Mutating an antibody Fv against a VRR-NUC domain protein

The target is a VRR-NUC domain protein: MKESYIVKAILKHLKRVPGCFCWKEHGGMYGTAGIPDIIACIGGRFFAFEVKTERGRATKLQEATLRKILAAGGMASVVRSVADVQAVIEDALHRDKDCKGTIHKKEEIPDELDERI

The starting Fv, with heavy (HC) and light (LC) chains each numbered sequentially: VH: EVQLQESGPSLVKPSQTLSLTCSVTGDSISRNGWSWIRKFPGNKLEYMGYISILGLTNYHPSLKSRISITRDTSKNQHYLQLSSVTTEDTATYYCANGPFSYWGEGTLVTVSA VL: DIVLTQSPATLSVTPGDSVSLSCRASQSVVLHLHWYQQKSHESPRLLIKYASKSVSGIPSRFSGSGSGTDFTLSINSVETEDFGMYFCQQSLETPYTFGGGTKLEIK

Folding the sequences together gives this model.
């Protein structure tokens, strides 16, 4: 199965996820090196998905970028299917519930969405 | 408090289908994804598969032809079926939530003639 | 599949000792490495997620470090309740995989 087919399926899925804004990254010569294939903001949280076929692996540059995203508080992973993407999203939500004392107000997104009200 | 309890037969004959139930209390199964993991003799753990909040499944490739994970939200249960078992499927079977932060007590299933 | 190799297989210590348990991955898992404890006749318990992040309800004597292929679980001043099996697990990509475990036992 081609990587492009997997990317297309993931984007279709993410469009149905509540509170999700997502796009396909097309690296340019001036863009950040190793940017994952799909970027999403879900409930105000940054997600990045490096899409690979069953035989593909992330390059060292891609791995370094995934690490930087995690260090910044985002969620980033290698995915090969829609089911993988959904598992990563669900892990991030459970992770917030596991953090004692710091996770109690993240469900509210008052920025540009509230301006239209 | 979330509690997970595995149930099903402790002995299954080769070539049969292993069927296990995970009963969940303290939370609705529709609010989490759920996994099955097994522990072989010798302390080797194996992720078997996952069912998401949306019902999407992911299975270990070596099991994909024989495994089915399903759920019944009205009973607050999820299920494992593993067909065509052999003695190599003898293990303690655990259910867990998606990120493996809650695990059931485990149930030993022996596959023997 | 990403293979996780834990060492040592068995670690014998006296309560009060500080110890380190190793997990090595056959390929980089970035930071997607988690640690579990399993005591006799109990289910696994998540101790550390994403290499170094704490889990609610876990004593602060447990800490994790590492990235890429080499990861360490540290236990500062082992208590009698800490004896048992310890497993690492990767979640960078499916199938998720576990290490073979390290047994922490009383000397």
């Amino acid at each position: 199965m081609k990587e492009s087919y997997i990317v297309k399926a993931i984007l279709k899925h993410l469009k149905r996820v509540p509170g999700c804004f997502c796009w396909k990254e097309h690296g340019g010569m001036y863009g950040t090196a190793g940017i994952p294939d799909i970027i999403a903001c879900i409930g105000g949280r940054f997600f990045a998905f490096e899409v690979k076929t069953e035989r593909g692996r992330a390059t060292k540059l891609q791995e370094a970028t995934l690490r930087k995203i995690l260090a910044a508080g985002g969620m980033a992973s290698v995915v090969r299917s829609v089911a993988d993407v959904q598992a990563v999203i669900e892990d991030a939500l459970h992770r917030d519930k596991d953090c004692k004392g710091t996770i109690h107000k993240k469900e509210e997104i008052p920025d540009e969405l509230d301006e239209r009200i | 408090e979330v509690q997970l309890q595995e149930s099903g037969p402790s002995l299954v004959k080769p070539s049969q289908t292993l069927s296990l139930t995970c009963s969940v209390t303290g939370d609705s199964i529709s609010r989490n994804g759920w996994s099955w993991i097994r522990k072989f003799p010798g302390n080797k753990l194996e992720y078997m598969g996952y069912i998401s909040i949306l019902g999407l499944t992911n299975y270990h490739p070596s099991l994909k032809s024989r495994i089915s994970i399903t759920r019944d939200t009205s009973k607050n249960q999820h299920y494992l079926q593993l067909s065509s078992v052999t003695t190599e499927d003898t293990a303690t079977y655990y259910c867990a939530n998606g990120p493996f932060s809650y695990w059931g007590e485990g149930t030993l299933v022996t596959v023997s003639a | 599949d990403i293979v996780l190799t834990q060492s040592p297989a068995t670690l014998s210590v006296t309560p009060g000792d500080s110890v380190s348990l190793s997990c090595r991955a056959s390929q980089s898992v970035v930071l997607h490495l988690h640690w579990y404890q399993q005591k006799s006749h109990e289910s696994p318990r998540l101790l550390i997620k994403y290499a170094s992040k704490s889990v609610s309800g876990i004593p602060s004597r447990f800490s994790g470090s590492g990235s890429g292929t080499d990861f360490t679980l540290s236990i500062n001043s082992v208590e009698t309740e800490d004896f048992g099996m310890y497993f690492c697990q990767q979640s960078l990509e499916t199938p998720y995989t576990f290490g073979g475990g390290t047994k922490l036992e009383i000397k």

All structures and binding outcomes here come from computation, not experiment.

The first design changes HC S to N at position 101, LC Y to E at 50 and LC K to F at 53. HC S101 grazes target H94 and D98, LC Y50 lies against target L70 and M75 and hydrogen-bonds to D91, and LC K53 has no steady partner. It is a far poorer predicted binder than the start, our reference. No reliable pose emerges, perhaps because glutamate removes aromatic packing and puts negative charge near target D91.

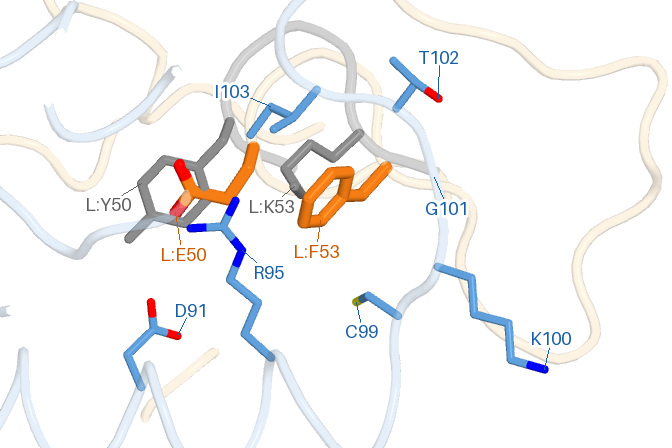
LC Y to E at 50 and K to F at 53 (old gray, new orange), near target D91 and R95 (blue). Here and below, any dashes link polar atoms that lie close in one sampled model; the text follows the consensus of the predictions, so the two can differ.

Next come HC S to Q at position 101 and LC V to N at 30, where valine rests on target E63, L66 and R67. Predicted binding is much poorer, with no dependable pose. An amide may suit this partly nonpolar helix face badly, though neither mutation is isolated.

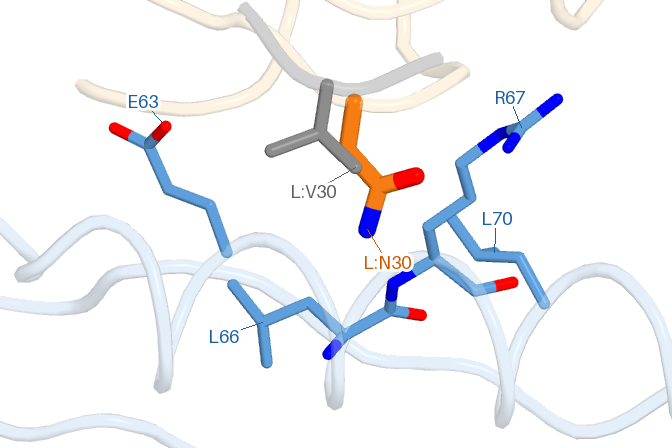
LC V to N at 30, overlaid on the reference pose beside target E63, L66 and R67.

HC S to T at position 30 and HC G to L at 55 alter residues lacking steady target contacts. The result is a better predicted binder and becomes the reference. Neither new residue finds a steady partner, so contacts do not explain the gain.

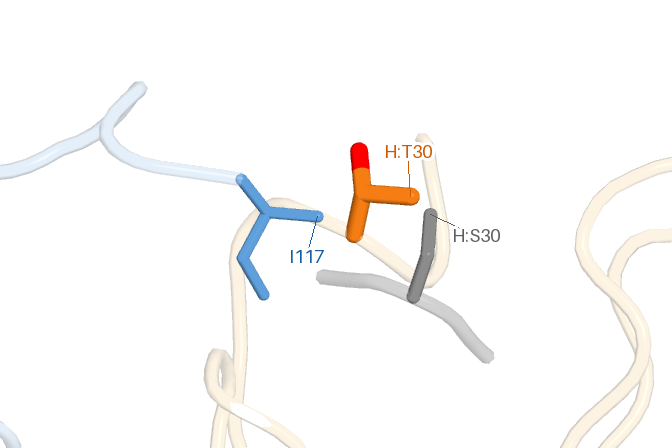
HC S to T at 30, with target I117.

HC N to R at position 58 and LC E to K at 93 replace a hydrogen-bond partner of target D84 and a glutamate that touches target V78 and salt-bridges R80. This is a far poorer predicted binder. Its placement is uncertain, but repulsion between lysine and target R80 is plausible.

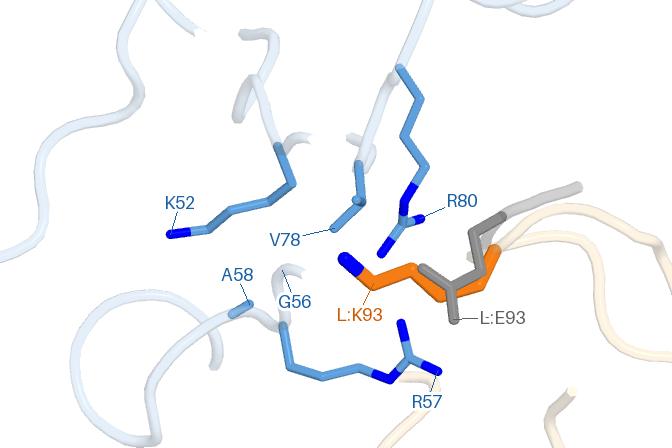
LC E to K at 93, overlaid on the reference pose near target V78 and R80.

Another design pairs HC R to N at position 31 with LC H to I at 32. The arginine salt-bridges target E115; the histidine touches target L70 and hydrogen-bonds to the A76 backbone. Predicted binding is poorer. The asparagine's backbone bonds to target H94 and isoleucine still meets L70, but both original polar links disappear, and either may matter.

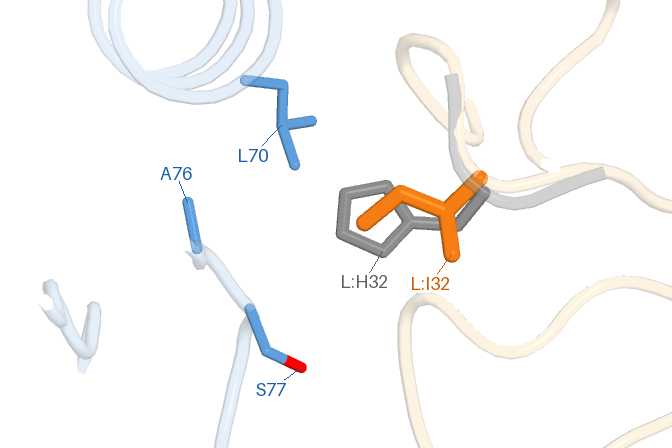
LC H to I at 32, beside target L70 and A76.

HC N to S at position 97, which brushes target H94, comes with LC V to F at 30, against target E63, L66 and R67. A much poorer predicted binder results. Phenylalanine sits instead on target L70 and A71, and the shifted pose loses hydrogen bonds to E63 and D91. The ring may be too large for valine's place.

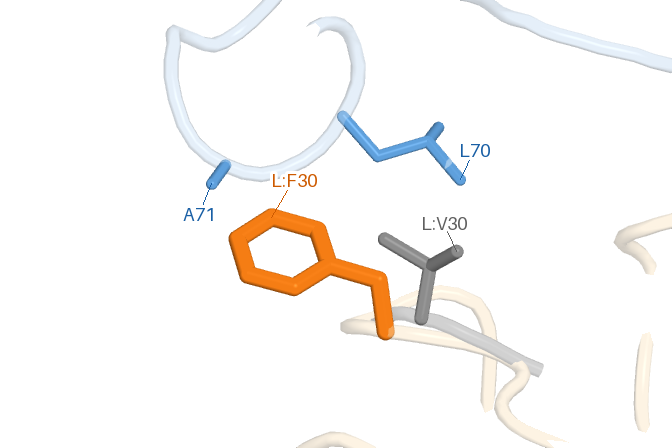
LC V to F at 30, near target L70 and A71, with the old binder overlaid on the new pose.

HC N to H at position 32 and HC L to Y at 54 replace, respectively, a hydrogen-bond partner of target H94 and a leucine against target Q86. Predicted binding is better, and both mutations join the reference. Histidine only skims target H94, while tyrosine spans Q86 and H13, making its broader packing the likelier contributor.

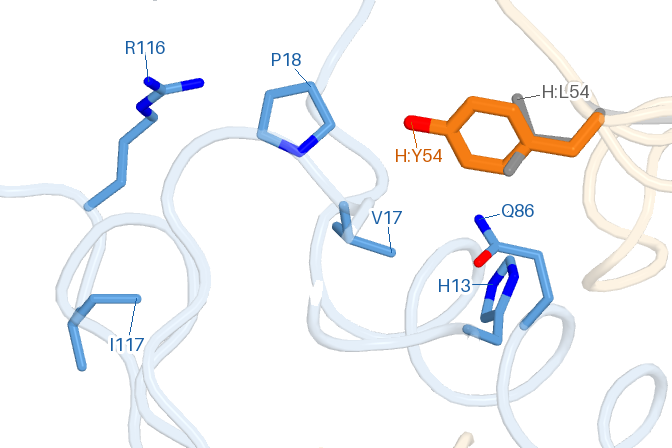
HC L to Y at 54, with target H13 and Q86.

The next mutations are LC L to Y at position 92 and LC T to S at 94. Leucine contacts target V78 and bonds through its backbone to S77; threonine hydrogen-bonds to target D84. Predicted binding is essentially unchanged. Tyrosine keeps the V78 contact and both bonds go, but the pose shifts, and new packing on target A83, L70 and R95 may compensate.

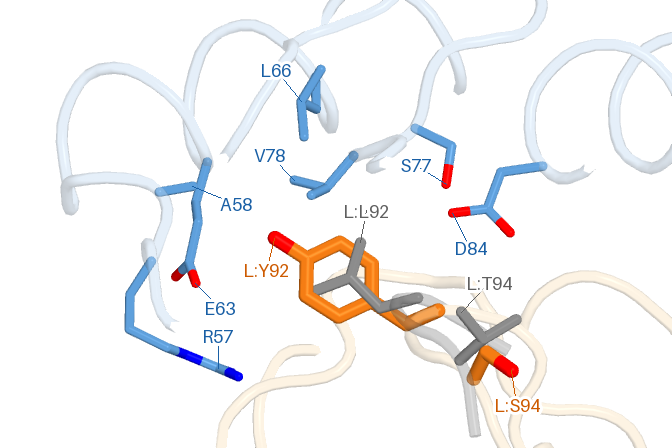
LC L to Y at 92 and T to S at 94, with target S77, V78 and D84.

HC T to L at position 30, HC H to R at 32 and LC L to D at 92 follow. Of the old residues, only the leucine engages firmly, at target S77 and V78. The design is a far poorer predicted binder, without a settled pose. Burying a carboxylate against target V78 could be costly.

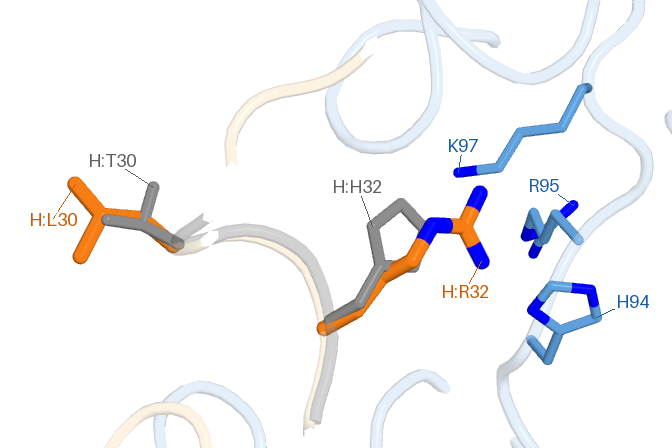
HC T to L at 30 and H to R at 32, overlaid on the reference pose near target H94 and R95.

In the LC, Q to E at position 27, S to L at 91 and T to H at 94 replace residues that respectively bond to target R57, graze S77 and bond to D84. Predicted binding is much poorer. With no trustworthy pose, crowding by the two larger side chains is only a guess.

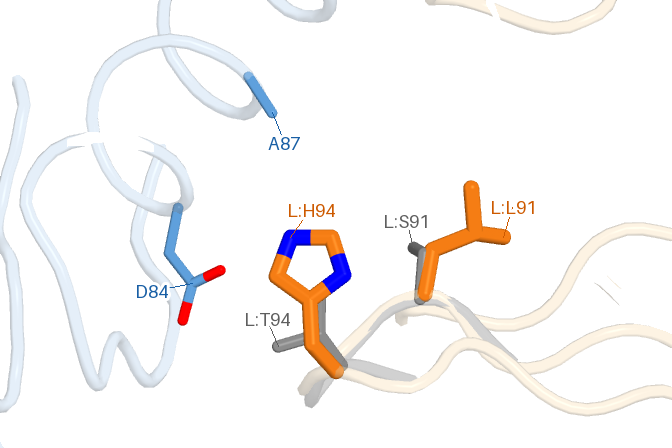
LC S to L at 91 and T to H at 94, overlaid on the reference pose near target D84 and A87.

HC Y to F at position 54, HC T to M at 57 and LC T to V at 94 alter packing on target H13 and Q86, a slight contact with A83 and the bond to D84. This makes a far poorer predicted binder. Phenylalanine adds target V17 and methionine still grazes A83, but valine scarcely reaches D84. The pose shifts and LC Y50 loses its bond to target D91; together these losses may outweigh the added packing.

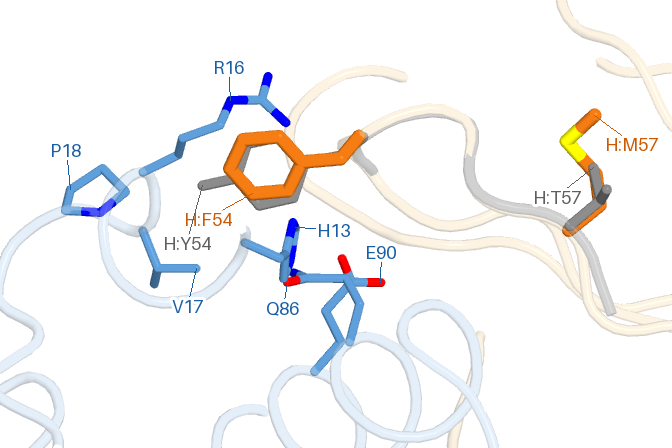
HC Y to F at 54 and T to M at 57, with target H13, V17 and Q86.

HC Y to N at position 54 and LC E to Q at 93 change the ring on target H13 and Q86 and the salt-bridge partner of target R80. The pair gives a poorer predicted binder. In a shifted pose, asparagine reaches only Q86, while glutamine contacts and hydrogen-bonds to R80. Reduced packing and lost charge pairing may both contribute.

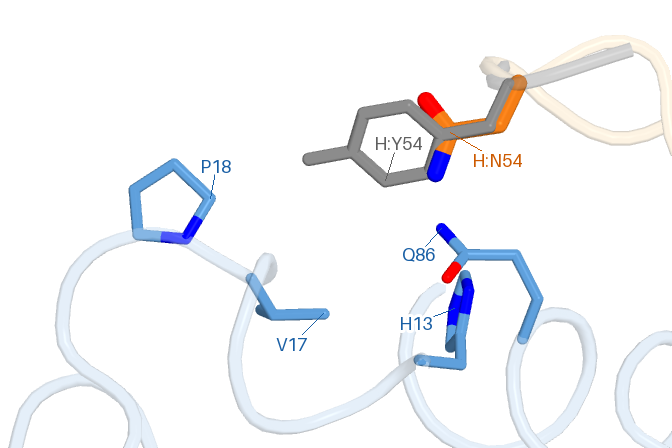
HC Y to N at 54, with target H13 and Q86.

HC H to E at position 32 and HC G to H at 33 affect residues lightly touching target H94 and E90, respectively. Predicted binding is far poorer. Both newcomers hydrogen-bond to those partners, yet HC Y50 loses its bond to target E90, and HC N58 its bond to target D84. Filling the glycine's space possibly disturbs these neighbours.

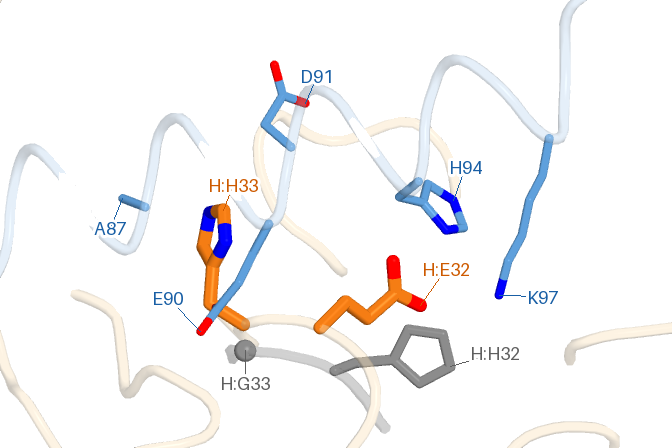
HC H to E at 32 and G to H at 33, with target A87, E90 and H94.

HC T to F at position 57, HC Y to A at 102 and LC V to Y at 30 replace residues that respectively brush target A83, lean on H94 and cover E63, L66 and R67. The result is a much poorer predicted binder that cannot be placed reliably. Lost H94 packing and excess bulk at LC 30 are both suspects.

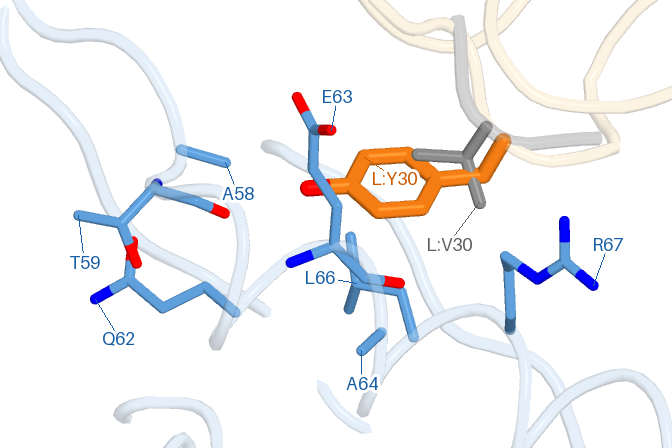
LC V to Y at 30, overlaid on the reference pose beside target E63, L66 and R67.

In the LC, H to N at position 32, L to H at 92 and T to I at 94 change residues bonded respectively to the target's A76 backbone, S77 and D84. This better predicted binder becomes the reference. Asparagine keeps the A76 bond and touches target L70, histidine packs and pairs backbones with target V78, and isoleucine rests on D84. The pose shifts, adding a bond from HC H32 to target H94 but breaking that from LC Y50 to target D91. The gain probably reflects the combined fit, and the threonine's bond is evidently dispensable here.

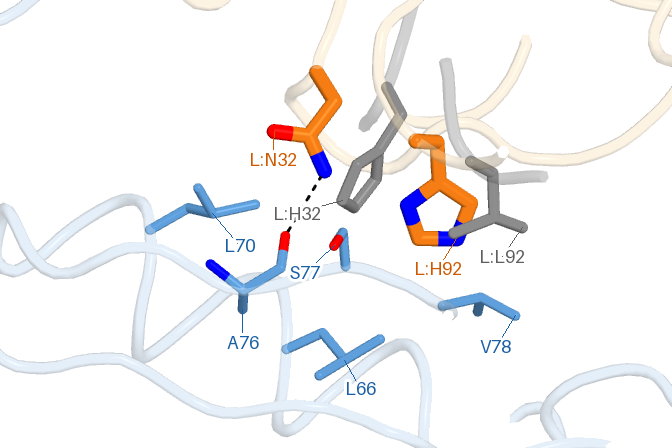
LC H to N at 32 and L to H at 92, with target L70, A76 and V78.

That design is the best overall, a far better predicted binder than the start, with a confidently modelled interface. It carries HC T30, H32, Y54 and L55, and LC N32, H92 and I94: VH: EVQLQESGPSLVKPSQTLSLTCSVTGDSITRHGWSWIRKFPGNKLEYMGYISIYLLTNYHPSLKSRISITRDTSKNQHYLQLSSVTTEDTATYYCANGPFSYWGEGTLVTVSA VL: DIVLTQSPATLSVTPGDSVSLSCRASQSVVLNLHWYQQKSHESPRLLIKYASKSVSGIPSRFSGSGSGTDFTLSINSVETEDFGMYFCQQSHEIPYTFGGGTKLEIK

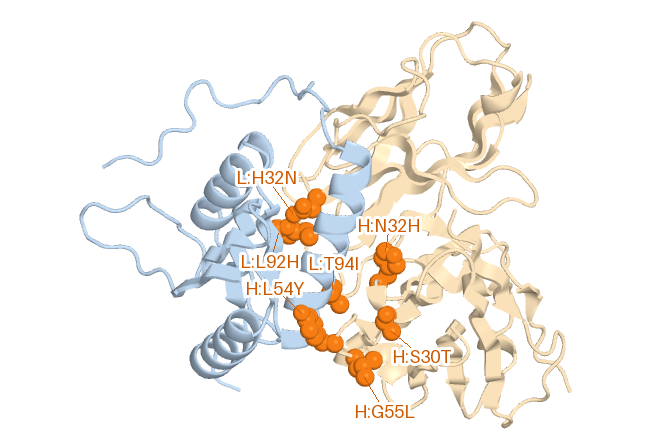
The final complex, target pale blue and binder pale orange, with mutated side chains as orange spheres.

Because mutations come in groups, preferences at single positions remain inferences. On the HC, the predictions favor tyrosine at 54 spanning target H13 and Q86, and hydrogen-bonding side chains at 32, 50 and 58 for target H94, E90 and D84. On the LC, they favor compact, nonpolar V30 against target L66 and R67, aromatic Y50 on target L70 and M75, and acidic E93 opposite target R80. LC 32 and 92 do best hydrogen-bonding to the target's strand at A76 and V78, through side chain and backbone respectively, while the preference at LC 94 seems to depend on accompanying mutations.

The predictions disfavor designs with a ring or amide at LC 30, bulk at HC 33, an acid at LC 50 or 92, or positive charge at HC 58 and LC 93. Extra contacts alone do not ensure better predicted binding when existing ones are displaced.